Researcher: One histidine stands out at this site, because four residues of the starting nanobody already touch it. What are the two partners?

Modeller: The target is a bacterial GIY-YIG domain-containing protein, and the binder is a single-domain antibody. Both are numbered sequentially along the chains shown.

Target: MAYSVYILKSKIDGNLYIGQTENISRRLEAHFEGHVKSTKNRRPLTLVHIEHFDSRSEAMRREKEIKRISSKDFKRRLRKRSFG

Starting nanobody: EVQLQESGGGLVQAGGSLRLSCAASGSVSASGMFGWYRQAPGKQREVVAVIIKRGRAYYVDSVKGRFTISRDNAKNTVYLQMNSLKPEDTAVYYCNVNDNNLDSLDEWGKGTLVTVSS

Here is the predicted structure of the unmutated complex.
């Protein structure tokens, strides 16, 4: 698995940031150190979720699905889903 | 290739502590990311903590301040120190490695059960 979908939460605005990457280690470091413009001014950030995928297309589809869901509905849907 | 073996799970009363270990056999680069995930019955597997190169660690809010992830590169082992345990921490805990220097490396351990009684 070379692709990850991740979710961060801003402690300032309480909203989520959903992203996809093929280098989760570098991407998390960039967010937390303030090198990502879209989240720089939304720090402090906290880690909420990471999923791993074998293909970019699966990760992109999952990212779009998550973006359509509120944070409350996302947690409820995540509890009910099986990946298989 | 890489194989992961967790240990240290068990039964503990609320407020107690446990230390999980994950020994990796095989090559993992210094840039690999280790993580602990957990899965309670009937729930999705969720991230608990991850540790990346240079020892930087990230935690979900529900464990921050109570759990500490650490890495011993000489022993190729990752630890999860779990303090102030709560019944909601009950789950099977899985170790994972994701190493972007090895093509498509994403390996999981078999899991270790942690039960926290009230």
């Amino acid at each position: 698995m070379a692709y990850s979908v991740y979710i961060l939460k801003s402690k300032i605005d309480g909203n989520l940031y959903i992203g996809q990457t093929e280098n989760i280690s570098r991407r998390l470091e960039a967010h937390f150190e303030g090198h990502v413009k879209s989240t720089k001014n939304r720090r402090p950030l906290t880690l909420v979720h990471i999923e791993h995928f074998d293909s970019r297309s699966e990760a992109m589809r999952r990212e779009k699905e998550i973006k359509r869901i509120s944070s409350k509905d996302f947690k409820r849907r995540l509890r009910k889903r099986s990946f298989g | 290739e890489v194989q992961l073996q967790e240990s240290g799970g068990g039964l503990v009363q609320a407020g107690g502590s446990l230390r999980l270990s994950c020994a990796a056999s095989g090559s993992v680069s210094a840039s690999g990311m280790f993580g602990w995930y957990r899965q309670a019955p009937g729930k999705q597997r969720e991230v608990v903590a991850v540790i990346i190169k240079r020892g930087r660690a990230y935690y979900v809010d529900s464990v921050k301040g109570r759990f500490t992830i650490s890495r011993d590169n000489a022993k190729n082992t990752v630890y999860l120190q779990m303090n102030s345990l709560k019944p909601e921490d009950t789950a099977v805990y899985y170790c994972n490695v994701n190493d972007n220097n090895l093509d498509s490396l994403d390996e999981w351990g078999k899991g270790t059960l942690v039960t926290v009684s009230s």

Modeller: That histidine is target H52, met by binder Y37, N98, D106 and W108. Nearby, target E29 and E33 give a helix a negative face, which binder R54 and R56 pair with: R54 with E29, R56 with both. Binder M33, I52 and Y58 cover the helix's less charged parts. The structures, and every verdict on whether a substitution strengthens, weakens or preserves binding, are calculated, not measured.

Researcher: The starting nanobody is the first template. What does Y59→L do, at the end of CDR2?

Modeller: Predicted binding is reduced, so the template stays. Y59 only grazes target T46 and L47, and the model finds no reliable placement for the leucine variant. Such slight contacts don't explain the loss.

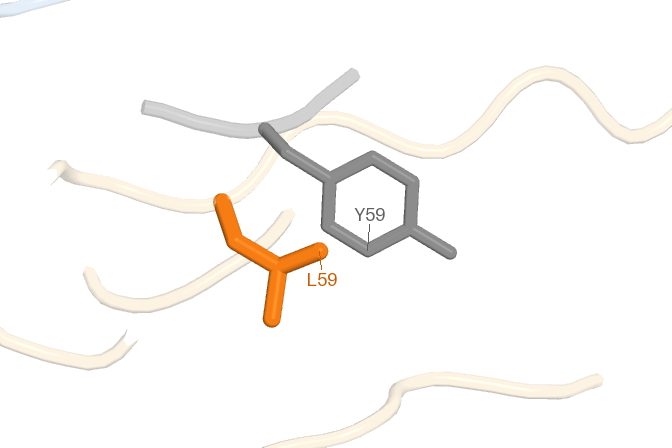
Close-up of Y59→L, with the old side chain gray and the new one orange; target residues would be blue, but none is close enough to be drawn. Throughout, dashed lines are the polar contacts of just the one model drawn; the discussion ignores those that don't recur across predictions.

Researcher: Next, R56→V, also in CDR2?

Modeller: This one is disfavored by the calculation, and R56 is kept. The arginine forms salt bridges with target E29 and E33; with valine, no dependable pose emerges. A likely reason is that valine has no charge to offer the two acids.

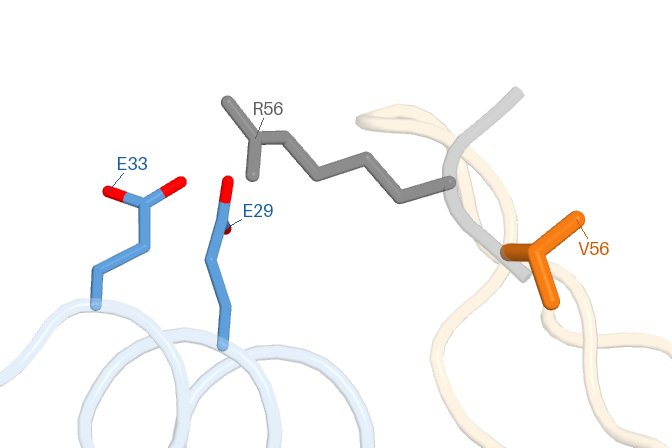
R56→V laid onto the earlier design's pose, near target E29 and E33.

Researcher: What about four substitutions at once: R56→L and Y59→R in CDR2, S104→D and L105→P in CDR3?

Modeller: The combination is predicted to be strongly damaging, and the template is unchanged. R56 again gives up its salt bridges with E29 and E33, while Y59, S104 and L105 had only light contacts, the last two with the target's first residues. Uncharged leucine probably suits the acids poorly, but the step can't divide the blame.

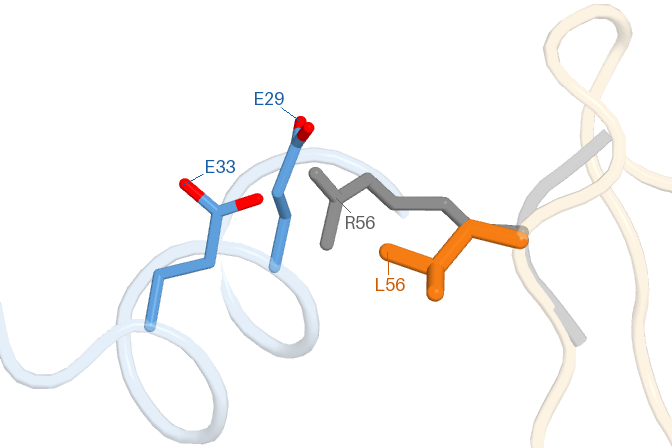
R56→L laid onto the earlier design's pose, near target E29 and E33.

Researcher: And K53→P, at the tip of CDR2?

Modeller: It comes out far ahead in the prediction and becomes the new template. K53 brushed target E29; P53 brushes S25 instead. The clearer change is elsewhere, where binder N100 in CDR3 now packs against target E22 and N23. Why a proline at 53 should bring that about, the contacts don't say.

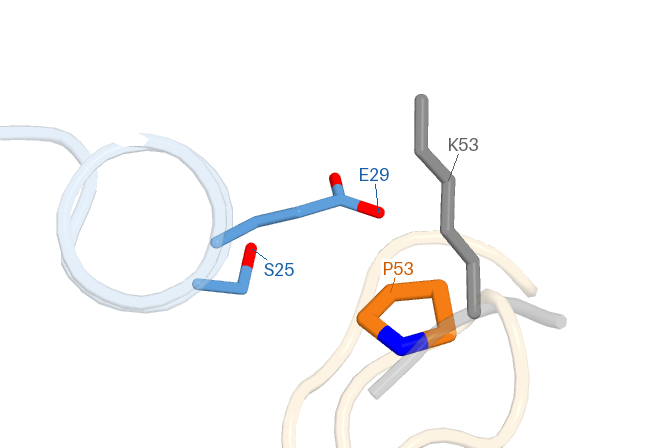
Close-up of K53→P, with target S25 and E29.

Researcher: From that template, take I52→Y and P53→L in CDR2 with N98→I and S104→V in CDR3.

Modeller: The modelled interface deteriorates sharply, so all four are dropped. I52 had packed on target S25 and E29, N98 had contacted and hydrogen-bonded H52, and S104 had touched M1. None of the replacements has a trustworthy pose. Tyrosine's bulk at 52 may be hard to fit, though any of the four could be responsible.

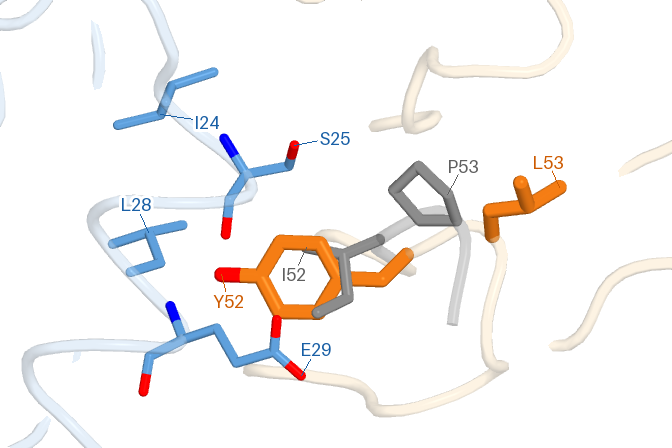
I52→Y and P53→L laid onto the earlier design's pose, near target I24, S25, L28 and E29.

Researcher: Then M33→Q in CDR1, I52→T and Y58→I in CDR2, and N101→T in CDR3?

Modeller: Together they fall far behind in the prediction, and the template holds. M33 packs on target I24 and S25, I52 on S25 and E29, and Y58 on L28 and F32; N101 has no steady contact. The variant's own contacts can't be read with confidence. Polar glutamine is perhaps a poor match for I24, but the effects aren't separable.

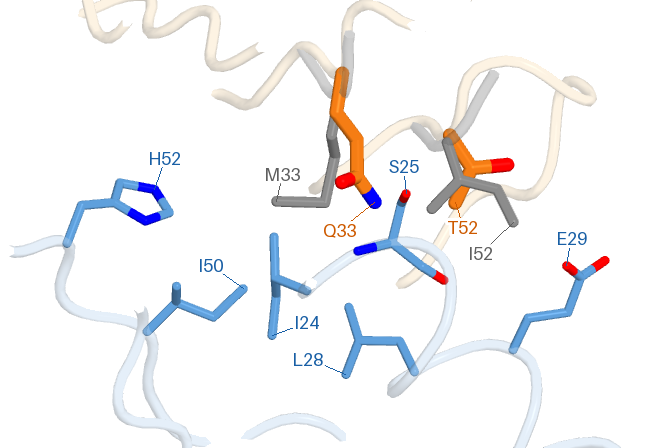
M33→Q and I52→T laid onto the earlier design's pose, near target I24, S25, L28, E29, I50 and H52.

Researcher: What of R54→G and Y58→D in CDR2, with N96→F and D99→R in CDR3?

Modeller: Predicted binding is greatly reduced, and nothing is carried forward. The template's R54 has a salt bridge with target E29, Y58 packs on L28 and F32, N96 hydrogen-bonds H52, and D99 grazes A2. Glycine at 54 removes a charge that E29 probably favors, though three other changes came with it.

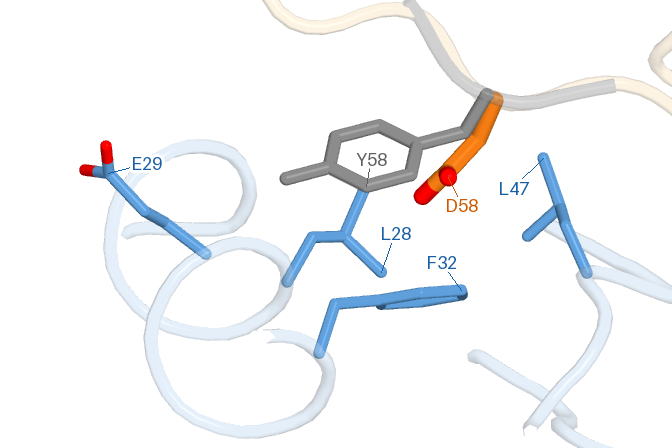
Y58→D laid onto the earlier design's pose, near target L28, E29, F32 and L47.

Researcher: N98→Y alone, in CDR3?

Modeller: Predicted binding is essentially unchanged, so N98 remains in the template. The tyrosine still packs on H52 and also reaches target A2 and I24. Against that, N98's hydrogen bond to H52 goes, as do those from Y37 and N96. The larger ring's added contact may roughly offset the lost polar ones.

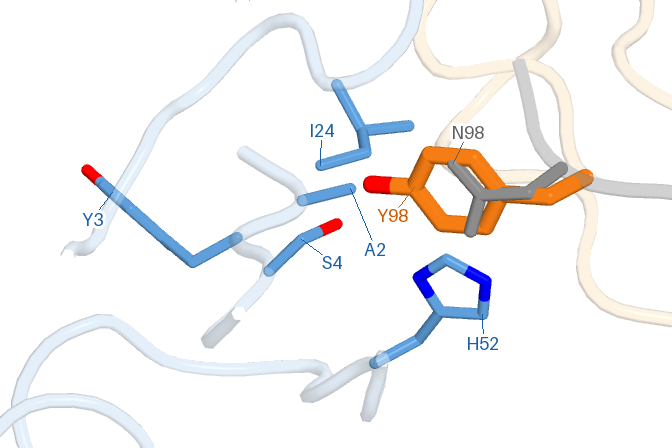
Close-up of N98→Y, with target A2, Y3, S4, I24 and H52.

Researcher: How about R54→Y and Y59→R in CDR2 with N98→W and N100→D in CDR3?

Modeller: The set is heavily disfavored by the calculation, and the template stands. At stake were R54's salt bridge with E29, Y59's light touch on T46 and L47, N98's contacts with H52, and N100's with A2, E22 and N23. No convincing arrangement replaces them. One suspect is N100→D, which would set a negative charge near acidic E22, but it wasn't tested alone.

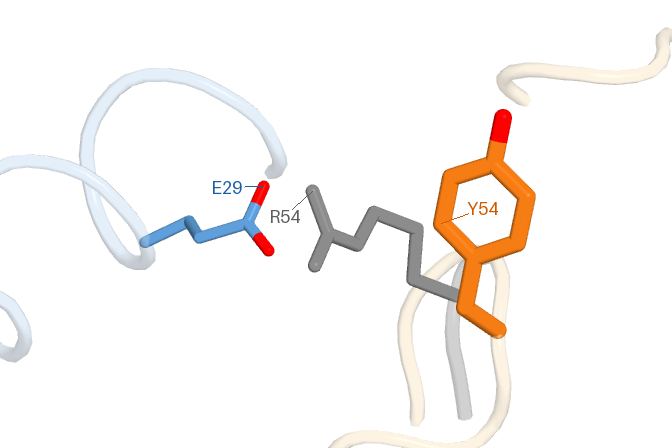
R54→Y laid onto the earlier design's pose, near target E29.

Researcher: Y58→F on its own?

Modeller: It is predicted to be tolerated, with no real gain, so Y58 stays. Both side chains pack on target L28 and F32. That suggests the aromatic ring matters here more than the hydroxyl.

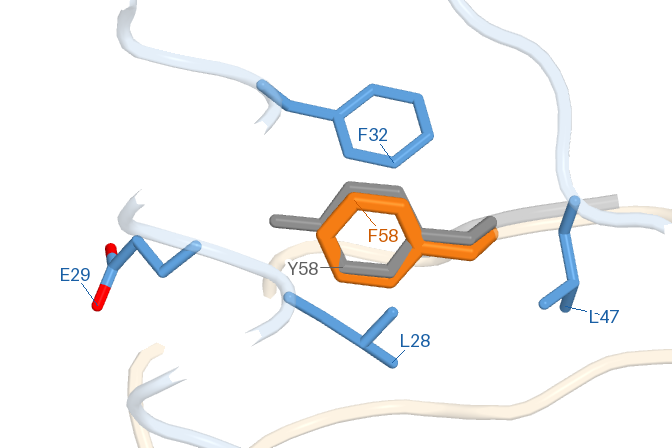
Close-up of Y58→F, with target L28, E29, F32 and L47.

Researcher: And R56→Y on its own?

Modeller: This is predicted to be severely damaging, and R56 is retained. In the present template R56 has a salt bridge with target E33, and the tyrosine variant gives no secure pose. An aromatic ring, even a polar one, presumably can't stand in for the positive charge.

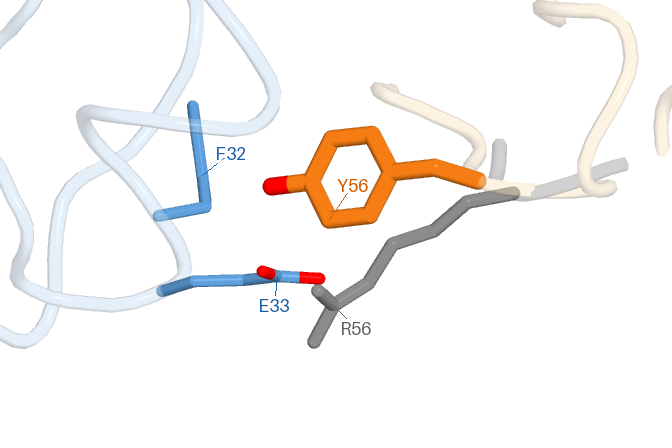
R56→Y laid onto the earlier design's pose, near target F32 and E33.

Researcher: Now I52→L, R54→L and R56→D in CDR2, plus D99→S in CDR3.

Modeller: The modelled interface is much worse, and the template doesn't change. I52 had packed on S25 and E29, R54 had paired with E29, R56 with E33, and D99 had barely reached A2. Aspartate at 56 would face E33 with a like charge, a plausible source of trouble, though not an isolated one.

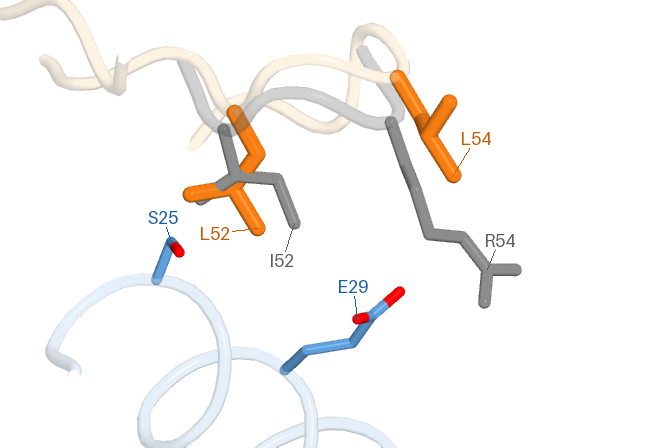
I52→L and R54→L laid onto the earlier design's pose, near target S25 and E29.

Researcher: Try I52→T in CDR2 with N98→Y, N101→T and D106→N in CDR3.

Modeller: The combination is favored by the calculation, by a clear margin, and all four enter the template. T52 still packs on S25 and E29 and adds a hydrogen bond to E29. Y98 packs on A2, I24 and H52, and its side chain hydrogen-bonds the backbone of A2 and Y3. N106 keeps D106's packing on H52, and residue 101 still has no steady contact. Tyrosine, both aromatic and polar, seems to suit this mixed patch, but the credit belongs to the group.

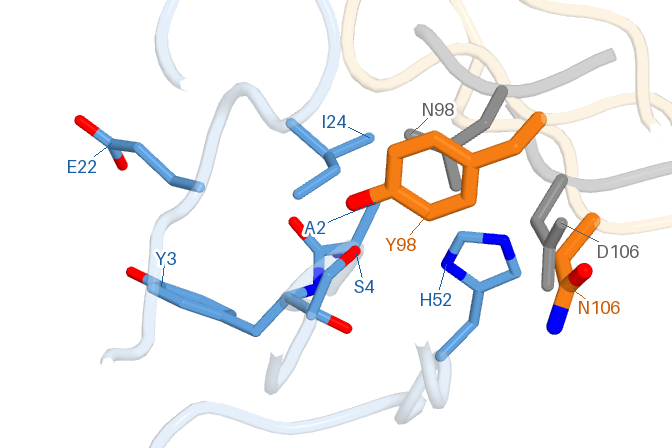
Close-up of N98→Y and D106→N, with target A2, Y3, S4, E22, I24 and H52.

Researcher: From there, V50→A, P53→S and Y58→F in CDR2, and D99→F in CDR3?

Modeller: Predicted binding drops steeply, and the template is kept. Here the pose is clear. F58 holds the tyrosine's contacts, S53 still brushes S25, F99 grazes A2, and S104 now packs on A2. A50, however, hardly meets target I50, and framework V60 no longer packs on L47. Alanine's smaller size may leave I50 poorly covered, yet that seems modest for so large a fall.

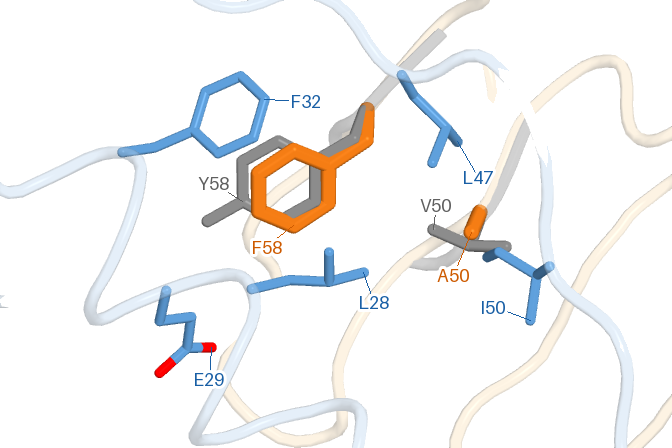
Close-up of Y58→F and V50→A, with target L28, E29, F32, L47 and I50.

Researcher: Y58→R alone?

Modeller: It falls far behind in the prediction, so the tyrosine remains. Y58 now packs on target L28, E29 and F32, and the arginine variant has no believable pose. Although E29 is close, a charged side chain is probably ill suited to L28 and F32.

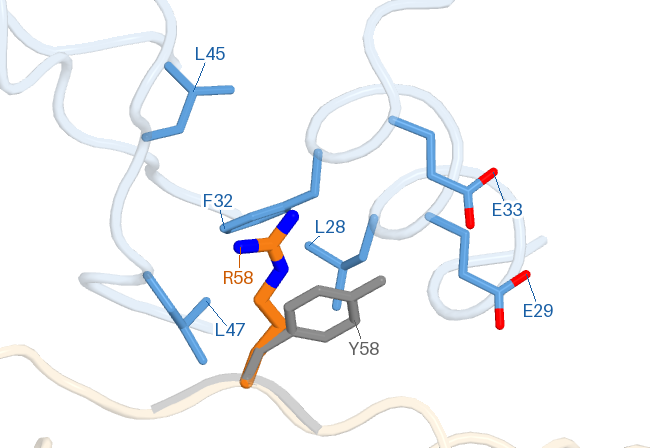
Y58→R laid onto the earlier design's pose, near target L28, E29, F32, E33, L45 and L47.

Researcher: M33→L, in CDR1?

Modeller: The prediction sees no meaningful difference, and M33 stays. L33 still packs on I24 but not on S25, and N100 stops packing on N23. Both side chains are nonpolar, which probably explains why I24 accepts either.

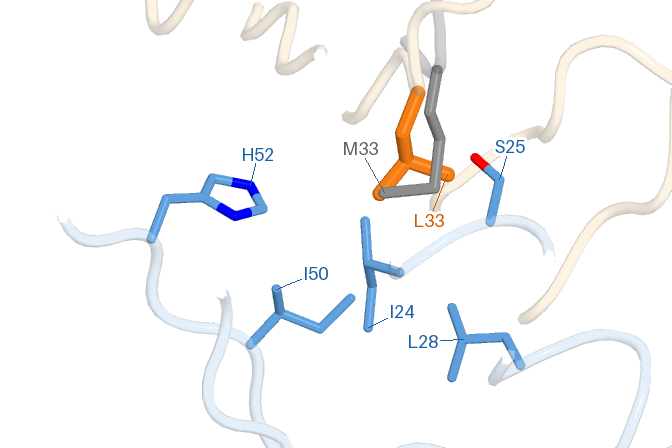
Close-up of M33→L, with target I24, S25, L28, I50 and H52.

Researcher: And R54→P and Y58→F in CDR2 with Y98→E and S104→Q in CDR3?

Modeller: The group is predicted to be highly damaging and isn't adopted. R54 had salt bridges with E29 and E33, Y58 packed on L28, E29 and F32, Y98 had its contacts with A2, Y3, I24 and H52, and S104 brushed M1 and A2. No firm pose shows what follows. Losing arginine's charge at 54 is a likely contributor, not a proven one.

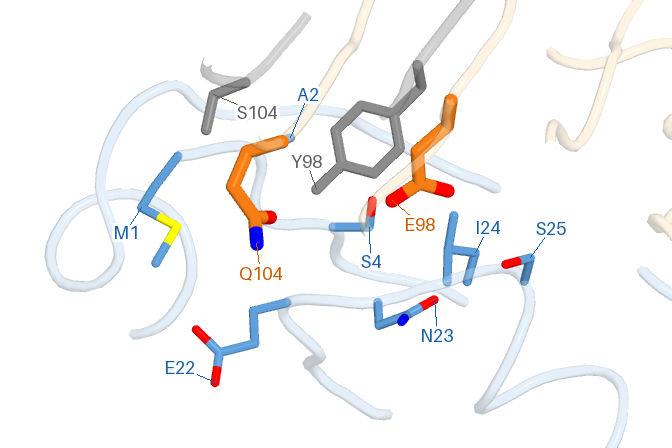
Y98→E and S104→Q laid onto the earlier design's pose, near target M1, A2, S4, E22, N23, I24 and S25.

Researcher: Which design leads overall, and what does this target want from a binder?

Modeller: The best is the template carrying K53→P, I52→T, N98→Y, N101→T and D106→N, predicted to be far better than the start.

Best design: EVQLQESGGGLVQAGGSLRLSCAASGSVSASGMFGWYRQAPGKQREVVAVITPRGRAYYVDSVKGRFTISRDNAKNTVYLQMNSLKPEDTAVYYCNVYDNTLDSLNEWGKGTLVTVSS

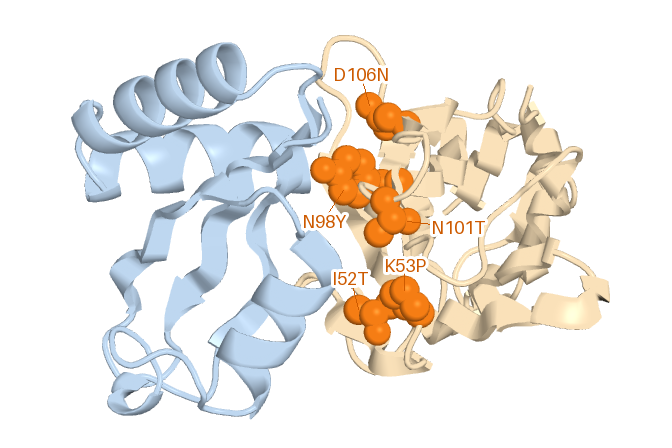
The whole final complex, with the target pale blue, the binder pale orange, and the side chains that differ from the start as orange spheres.

Modeller: The predictions favor a positive charge facing the acidic helix. R56 is the firmest case, since valine and tyrosine each fail there alone. R54 pairs with E29 and E33, but its replacements were tested only in groups. Position 58 wants an aromatic ring over L28 and F32: phenylalanine matches tyrosine, while arginine does badly. Position 33 wants a nonpolar side chain against I24, either methionine or leucine.

Around H52, polar and aromatic groups work together: Y37 and N96 hydrogen-bond it, while Y98 and N106 pack on it. Tyrosine at 98 is neutral alone in the earlier template but part of a favored group later, so its value may depend on its neighbors. Threonine at 52 is similar, appearing in one failed group and one successful one. Proline at 53 is strongly favored, for reasons the contacts leave open.

It is best to avoid removing the charge at 56 or placing a charge at 58. Y59 is worth keeping too, though its weak contacts don't show why. Shrinking V50 and adding acids near E22 or E33 look risky, but those warnings come only from combined substitutions.